A nanobody against an MftR C-terminal domain-containing protein

The starting design was a nanobody of 126 residues that set all three complementarity-determining regions (CDRs) against a largely helical face of its target, an MftR C-terminal domain-containing protein from Micrococcales. All structures and binding effects described here were computed, and none was measured.

Target sequence: MGSPVPQEVSDELKRVVERWQQLPLDHALSRMPLAREVVQALADRVSGSRGRSHTEVPDLGPAVVMDQLTVMVHDVFVTEPDADPTDVVTALSGIRKGL

Starting nanobody: QVQLQESGGGLVQAGGSLRLSCAASGRDFEFRVMGWYRQAPGKEREFVATILLFGSANYADSVKGRFTISRDNAKNTVYLQMNSLKPEDTAVYYCAAHDARLLFEGPYPLGEPEYWGQGTQVTVSS

Modelled complex:
Amino acid sequence: MGSPVPQEVSDELKRVVERWQQLPLDHALSRMPLAREVVQALADRVSGSRGRSHTEVPDLGPAVVMDQLTVMVHDVFVTEPDADPTDVVTALSGIRKGL
Amino acid sequence: QVQLQESGGGLVQAGGSLRLSCAASGRDFEFRVMGWYRQAPGKEREFVATILLFGSANYADSVKGRFTISRDNAKNTVYLQMNSLKPEDTAVYYCAAHDARLLFEGPYPLGEPEYWGQGTQVTVSS
């Protein structure tokens, strides 16, 4: 019961990660901007809610970006327990559809 | 709080294989970068391998091609498959955990592990 992440967000995140993991390296590299844009937007949202300034998420490559995404999705809902999951599901679906 | 318990160590002949397991208790295993370290008698503890949340792994040069780290998030368990063992691999092997948020705080690789297991002895005879 311990995850703060709503089920519909968790389900979509799993689909994104599974699709990403199946991509050839050159394809994953071409899709990095799509993934990184969402990671950065979620990171900015968490920083803003915590009263902190913008910090650029480091580009550590396609082997790391899904880890970063997963952490940021979790942190949104830790920071904003009452957040409507729809915005995050939409952002995740946007990644999945572009893969 | 995270507790880590290693198992699977033992005595094996050179050229042989062992599989170590590390059971994690506590919350948030899926948000931990897991690793294996080892300490031979009279030596400093050294890095062996790390594994990210979804399976990307890094290895010390001395074990590349012989050792494989893996994880099973459903069982909160990390593994180290050790093949083609050499007497030089004799050590106490420690499981370790990092918080994945360190991926946002600095250049890769990660800093010191947050939690350590108690260790399991691997002895490779010639």

Residues are numbered sequentially along each chain, without an antibody scheme. In CDR1, Phe31 lay against target Thr70 and His74. In CDR2, Leu52, Leu53 and Phe54 gathered around target Asp67. In CDR3, Arg101 paired with target Asp75, while Leu103 and Phe104 covered mostly nonpolar surface. Each mutant was made from, and compared with, the best design so far, called the reference.

1. The first mutant had arginine in place of Phe54, glutamine in place of Ser56 and lysine in place of Arg101. Phe54 had covered target Val17, Met66, Asp67 and Thr70, Ser56 had grazed target Ala63, and Arg101 had engaged target His74 and Asp75. Due to these mutations, the predicted interaction was undermined. No reliable pose emerged, although a charge at position 54 plausibly suited its nonpolar neighbours poorly.

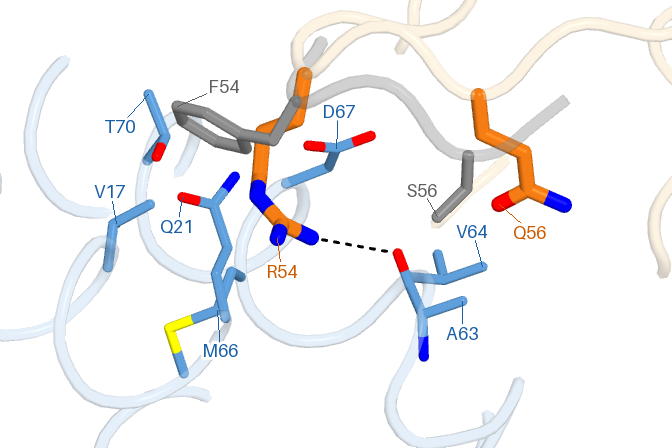
Arginine in place of Phe54 and glutamine in place of Ser56 near target Val17, Ala63 and Met66, with old side chains gray, new ones orange and target residues blue. These views use one predicted model apiece and draw its polar contacts as dashes; a bond that most other predictions lack is treated as absent in the text.

2. This mutant carried leucine in place of Phe31, valine in place of Phe54 and leucine in place of Pro109. Both rings had touched target Thr70, while the proline had no steady partner. The computed verdict was inconsequential. Leu31 met target Val71 and His74. Val54 packed only against target Val17 but added a backbone hydrogen bond to target Asp67, and binder Arg101 lost its salt bridge. Gains and losses may have cancelled.

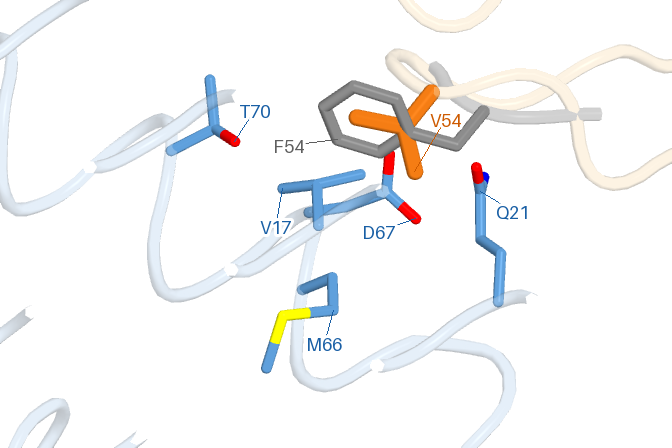
Valine in place of Phe54, with target Val17, Gln21 and Asp67.

3. Glutamine in place of Arg101 removed the charge that had paired with target Asp75. What this did to predicted binding was leave it about the same. Gln101 hydrogen-bonded to that aspartate, with some repacking elsewhere, suggesting that a neutral polar partner sufficed.

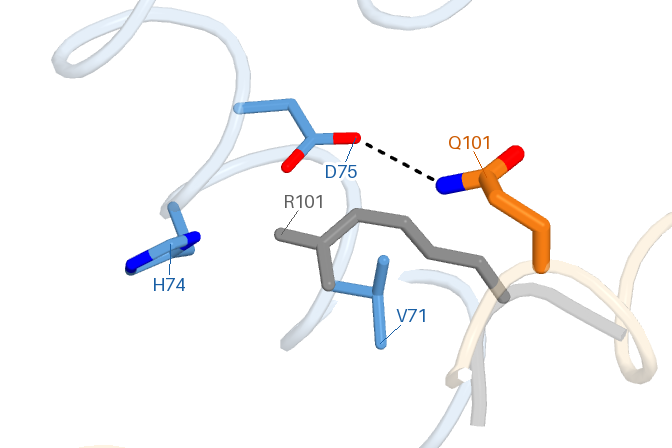
Glutamine in place of Arg101, with target His74 and Asp75.

4. Glutamine in place of Arg101 was combined with isoleucine in place of Leu52, aspartate in place of Ser56 and phenylalanine in place of Leu103. Both leucines had touched target Val64. In summary, the prediction was a large setback. No dependable pose was found. Since the glutamine alone had been tolerated, the cause probably involved the other mutations.

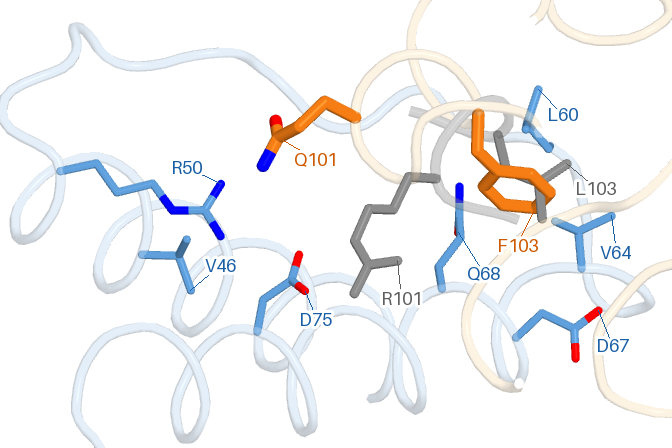
Phenylalanine in place of Leu103 and glutamine in place of Arg101, with target Leu60, Val64 and Asp75.

5. Leucine in place of Phe54 exchanged the ring lying on target Val17, Met66, Asp67 and Thr70 for a smaller, branched chain. Due to this mutation, the modelled interaction was greatly reinforced, and the mutant became the reference. Leu54 gave up target Thr70 but kept the other packing, and its backbone bonded to target Asp67 as well as Gln21. Leucine apparently allowed the extra hydrogen bond, as valine had, while filling more of the site.

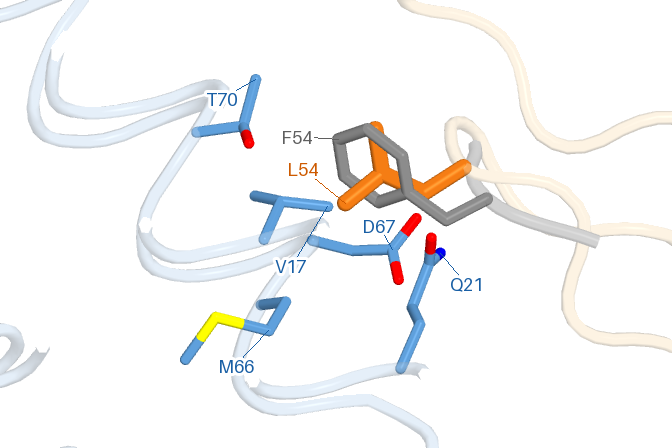
Leucine in place of Phe54, with target Val17, Gln21, Met66 and Asp67.

6. Next came methionine in place of Phe31, phenylalanine in place of Ser56 and arginine in place of Leu103. In the new reference, Phe31 touched target His74, Ser56 bonded to the backbone of target Ala63, and Leu103 rested on target Val64. The computed verdict was strongly detrimental. Without a trustworthy pose, bulk at position 56 and charge at 103 remained only possible causes.

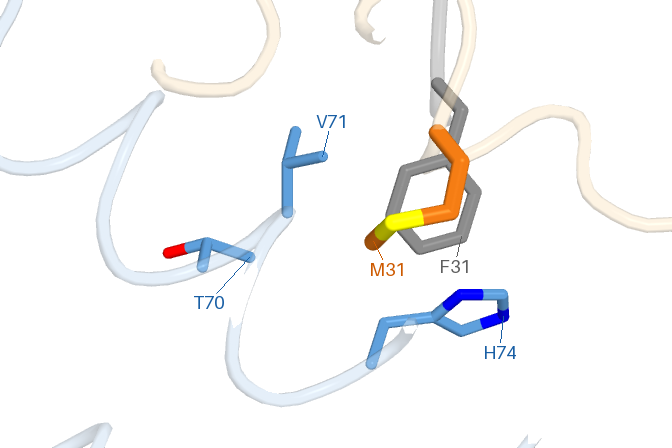
Methionine in place of Phe31, with target Thr70, Val71 and His74.

7. This mutant had glycine in place of Asp28, leucine in place of Phe31, asparagine in place of Pro107 and aspartate in place of Glu114. Only Phe31 had a steady partner, target His74. What the set did to predicted binding was strengthen it, and all four mutations were carried forward. Leu31 kept that contact, binder Ala100 reached target Val71, and binder Leu103 moved from target Val64 to Asp67, while binder Ser56 lost its hydrogen bond. The loops may have settled differently, but no single mutation could be credited.

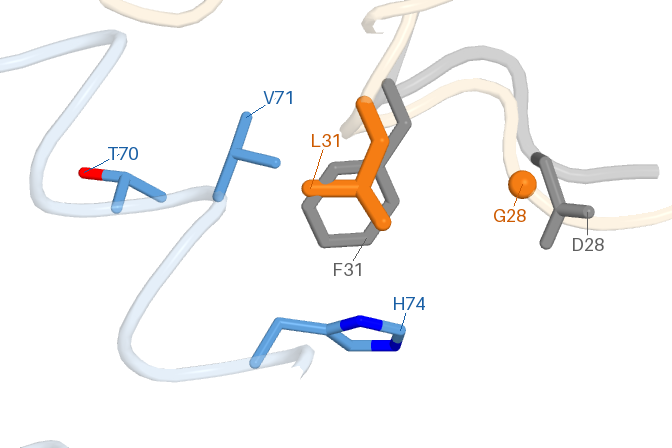
Leucine in place of Phe31 and glycine in place of Asp28, with target Val71 and His74.

8. Histidine in place of Leu52 put a polar ring where leucine had touched target Val64 and Asp67. The prediction amounted to a setback. His52 hydrogen-bonded to the aspartate but left the valine, and the pose shifted, breaking the backbone bonds from binder Leu53 to target Asp67 and from binder Leu54 to target Gln21. These losses seemingly outweighed the new contacts, which included a salt bridge from binder Arg101 to target Asp75.

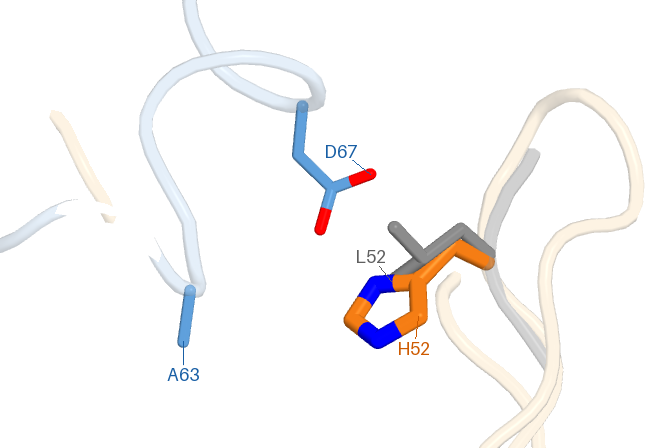
Histidine in place of Leu52, with target Ala63 and Asp67 and the old binder laid onto the new pose.

9. The mutations here were proline in place of Leu54, tyrosine in place of Asn58 and arginine in place of Tyr108. The Leu54 backbone had bonded to target Gln21 and Asp67, Tyr108 had covered target Leu60 and Val64, and Asn58 had no steady contact. Due to these changes, the predicted interaction was severely undermined. The pose was uncertain, but proline lacks an amide hydrogen and may have disrupted the backbone bonding.

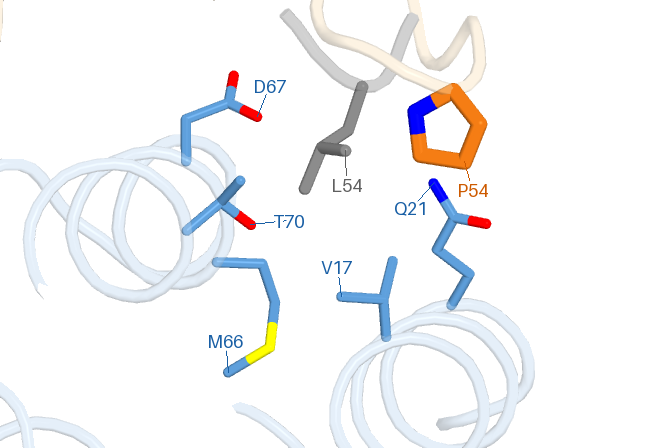
Proline in place of Leu54, with target Val17, Gln21 and Asp67.

10. This mutant carried glutamine in place of Leu31, tyrosine in place of Leu53, phenylalanine in place of Ala100 and tryptophan in place of Leu103. Together the old residues had contacted target Asp67, Gln68, Val71 and His74. The modelled verdict was strongly detrimental. The binder could not be placed reliably, perhaps because three added aromatic side chains crowded the interface.

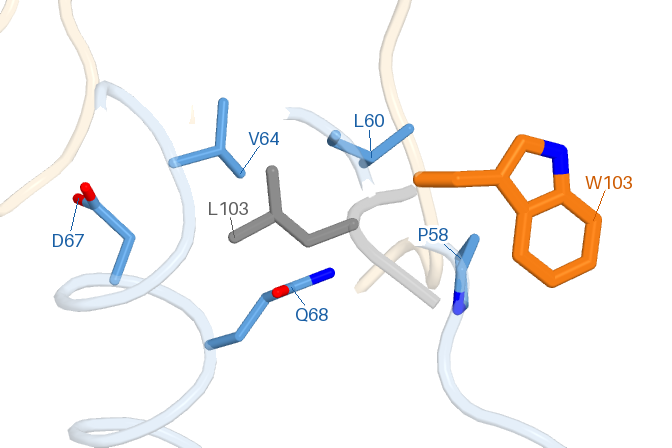
Tryptophan in place of Leu103, laid onto the earlier pose, with target Val64, Asp67 and Gln68.

11. Glycine in place of Leu52 and alanine in place of Leu54 came with arginine in place of both Gly106 and Tyr108. The leucines had packed around target Asp67 and the tyrosine on target Leu60 and Val64, while Gly106 had no steady partner. What these mutations did to predicted binding was weaken it greatly. Gly52 only grazed the aspartate and Arg108 lost steady contact, although Arg106 met target Pro58. Ala54 kept both backbone bonds, suggesting that these were insufficient without the surrounding packing.

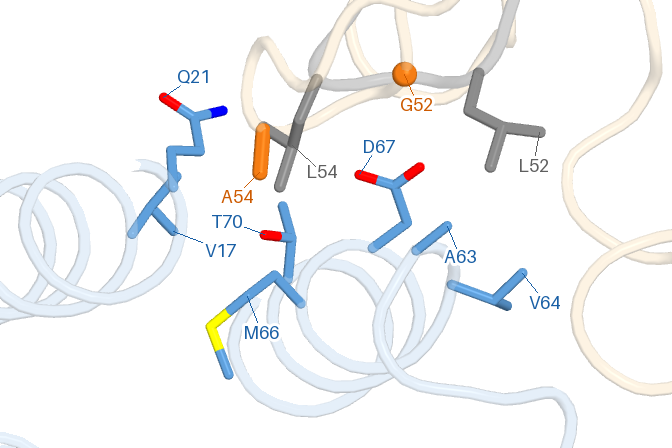
Alanine in place of Leu54 and glycine in place of Leu52, with target Val17, Val64 and Asp67.

12. Tyrosine in place of Asn58, alanine in place of Leu102 and aspartate in place of Glu105 altered residues with no lasting target contact. In summary, the change was predicted to be neutral. Tyr58 brushed target Ala63 and Val64, Asp105 brushed target Pro58, and binder Tyr108 left target Val64. Such marginal contacts probably counted for little.

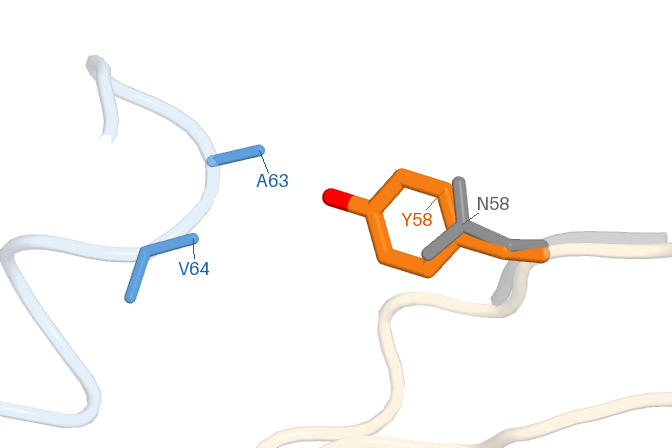
Tyrosine in place of Asn58, with target Ala63 and Val64.

13. Proline in place of Gly106 constrained a loop position that had no steady partner. Under this mutation, the computed interaction was essentially undisturbed, and the reference stood. Pro106 only skimmed target Pro58 and Leu60, so the loop seemed to accept the ring without profiting from it.

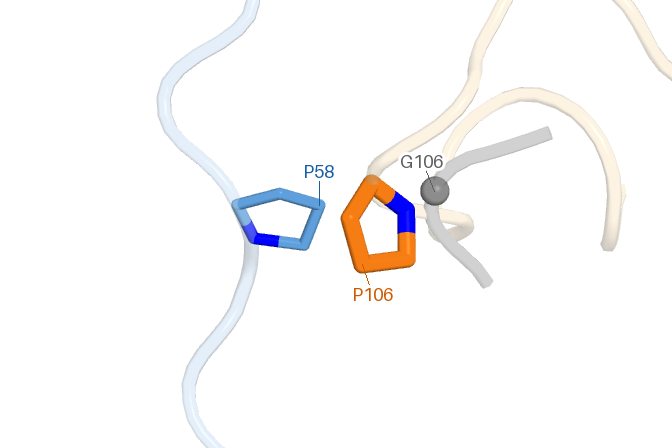
Proline in place of Gly106, with target Pro58.

14. Alanine in place of Leu102 and proline in place of Gly106 were joined by phenylalanine in place of Tyr108. Only the tyrosine had steadily touched the target, at Leu60 and Val64. The predicted verdict was beneficial, and this mutant became the reference. Phe108 kept only target Leu60, Pro106 made glancing contact, and Ala102 made none that lasted. Removing the hydroxyl beside nonpolar surface may have helped, but that mutation was never isolated, and the contacts did not explain the gain.

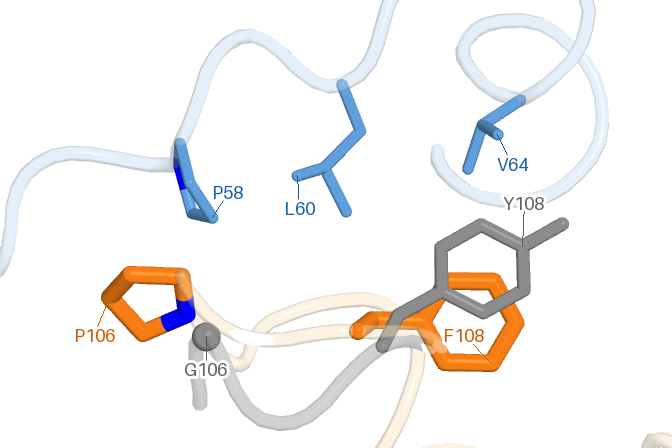
Phenylalanine in place of Tyr108 and proline in place of Gly106, with target Pro58, Leu60 and Val64.

15. This mutant had glutamine in place of Leu31, methionine in place of Ser56 and asparagine in place of Phe104. The first two had lain by target His74 and Ala63 respectively, and Phe104 among target Val57, Gln68, Val71 and Met72. What the mutations did to modelled binding was weaken it sharply. Asn104 hydrogen-bonded to target Gln68 but lost target Val71, and binder Arg101 approached the like charge of target Arg50. The new bonds probably could not repay the loss of a large nonpolar ring.

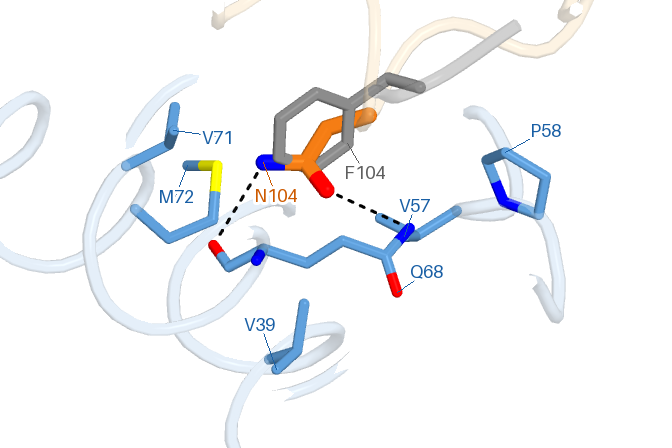
Asparagine in place of Phe104, with target Val57, Gln68, Val71 and Met72.

16. Tyrosine in place of Leu103 enlarged a residue that had touched target Asp67 and bonded through its backbone to target Gln68. The prediction, in short, was a setback. Tyr103 kept both contacts and added target Val71, but binder Leu52 left target Val64 and binder Leu54 lost its bond to target Gln21. The ring apparently gained contact at the expense of CDR2.

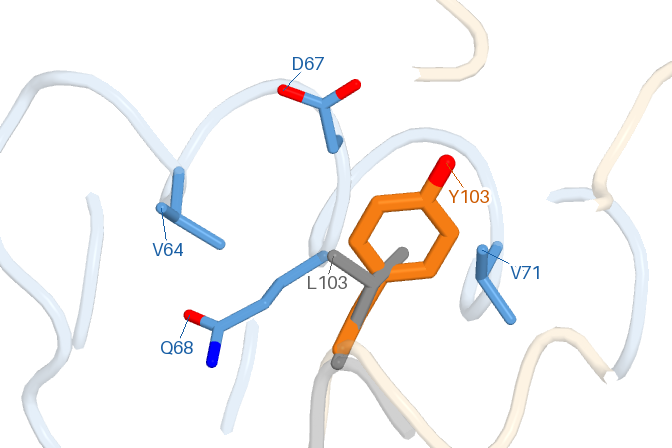
Tyrosine in place of Leu103, with target Asp67, Gln68 and Val71.

17. Tryptophan in place of both Ser56 and Pro106 accompanied glutamate in place of Ala100. The alanine had rested on target Val71, while the others only brushed the surface. Due to these mutations, the predicted interaction was badly undermined. Trp56 met target Ala63 and Trp106 met target Pro58, but Glu100 lay near target Asp75, and binder Leu54 lost its bond to target Asp67. Charge repulsion and added bulk could both have contributed.

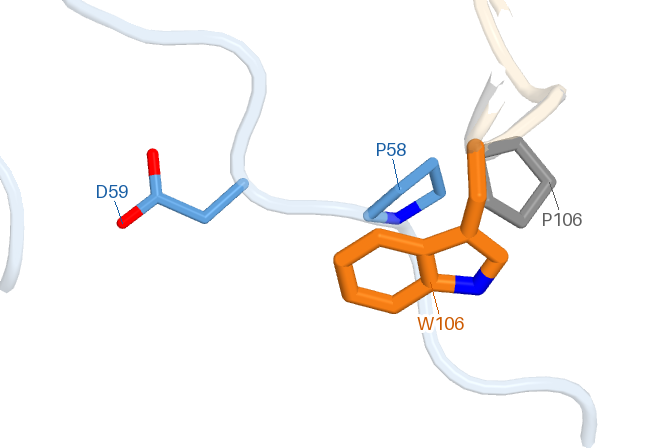
Tryptophan in place of Pro106, with target Pro58 and Asp59.

18. This mutant carried phenylalanine in place of Leu54, isoleucine in place of Ala102 and proline in place of Phe108. Leu54 had bonded to target Gln21 and Asp67, Phe108 had touched target Leu60, and Ala102 had no steady partner. The computed verdict was strongly detrimental. Phe54 regained target Thr70 but lost the backbone bond to target Asp67, and neither Ile102 nor Pro108 held a contact. This fitted the earlier preference for leucine, although the proline may have shared the cost.

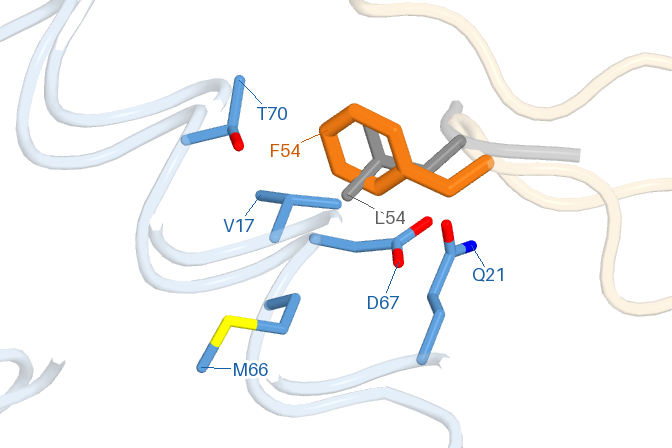
Phenylalanine in place of Leu54, with target Gln21, Asp67 and Thr70.

The best design overall was mutant 14, which had a confidently modelled interface and was predicted to bind far better than the start. Its mutations gave it Gly28, Leu31, Leu54, Ala102, Pro106, Asn107, Phe108 and Asp114.

Final nanobody: QVQLQESGGGLVQAGGSLRLSCAASGRGFELRVMGWYRQAPGKEREFVATILLLGSANYADSVKGRFTISRDNAKNTVYLQMNSLKPEDTAVYYCAAHDARALFEPNFPLGEPDYWGQGTQVTVSS

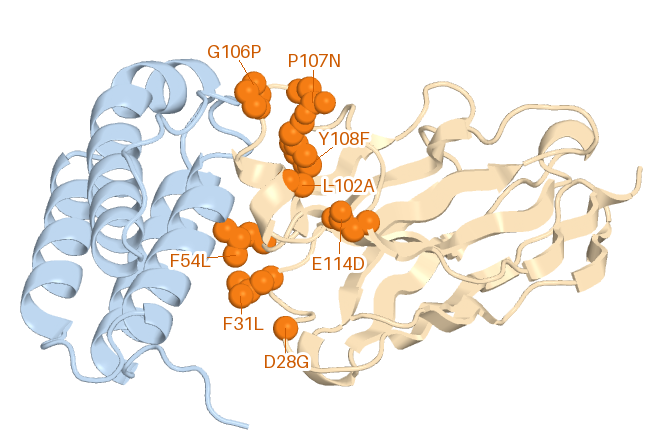
The whole final complex, with the target pale blue, the binder pale orange and side chains that differ from the start as orange spheres.

The predictions favored a binder with leucines at positions 52 to 54, whose backbone bonded to target Gln21 and Asp67 and whose side chains covered target Val17, Val64 and Met66. Leucine at 54 was the clearest single gain. In CDR3, they favored leucine over tyrosine at 103 and, on the evidence of combined mutations, a small uncharged residue at 100, phenylalanine at 104 against target Val57, Val71 and Met72, and a nonpolar ring at 108 against target Leu60. Leucine sufficed at binder position 31, and a salt bridge from 101 appeared dispensable.

The predictions disfavored histidine at binder position 52, along with combinations that put arginine or proline at 54 or 108, an acid near target Asp75, or a small polar residue at 104. Extra contacts were generally a poor trade when they cost the backbone hydrogen bonds of CDR2.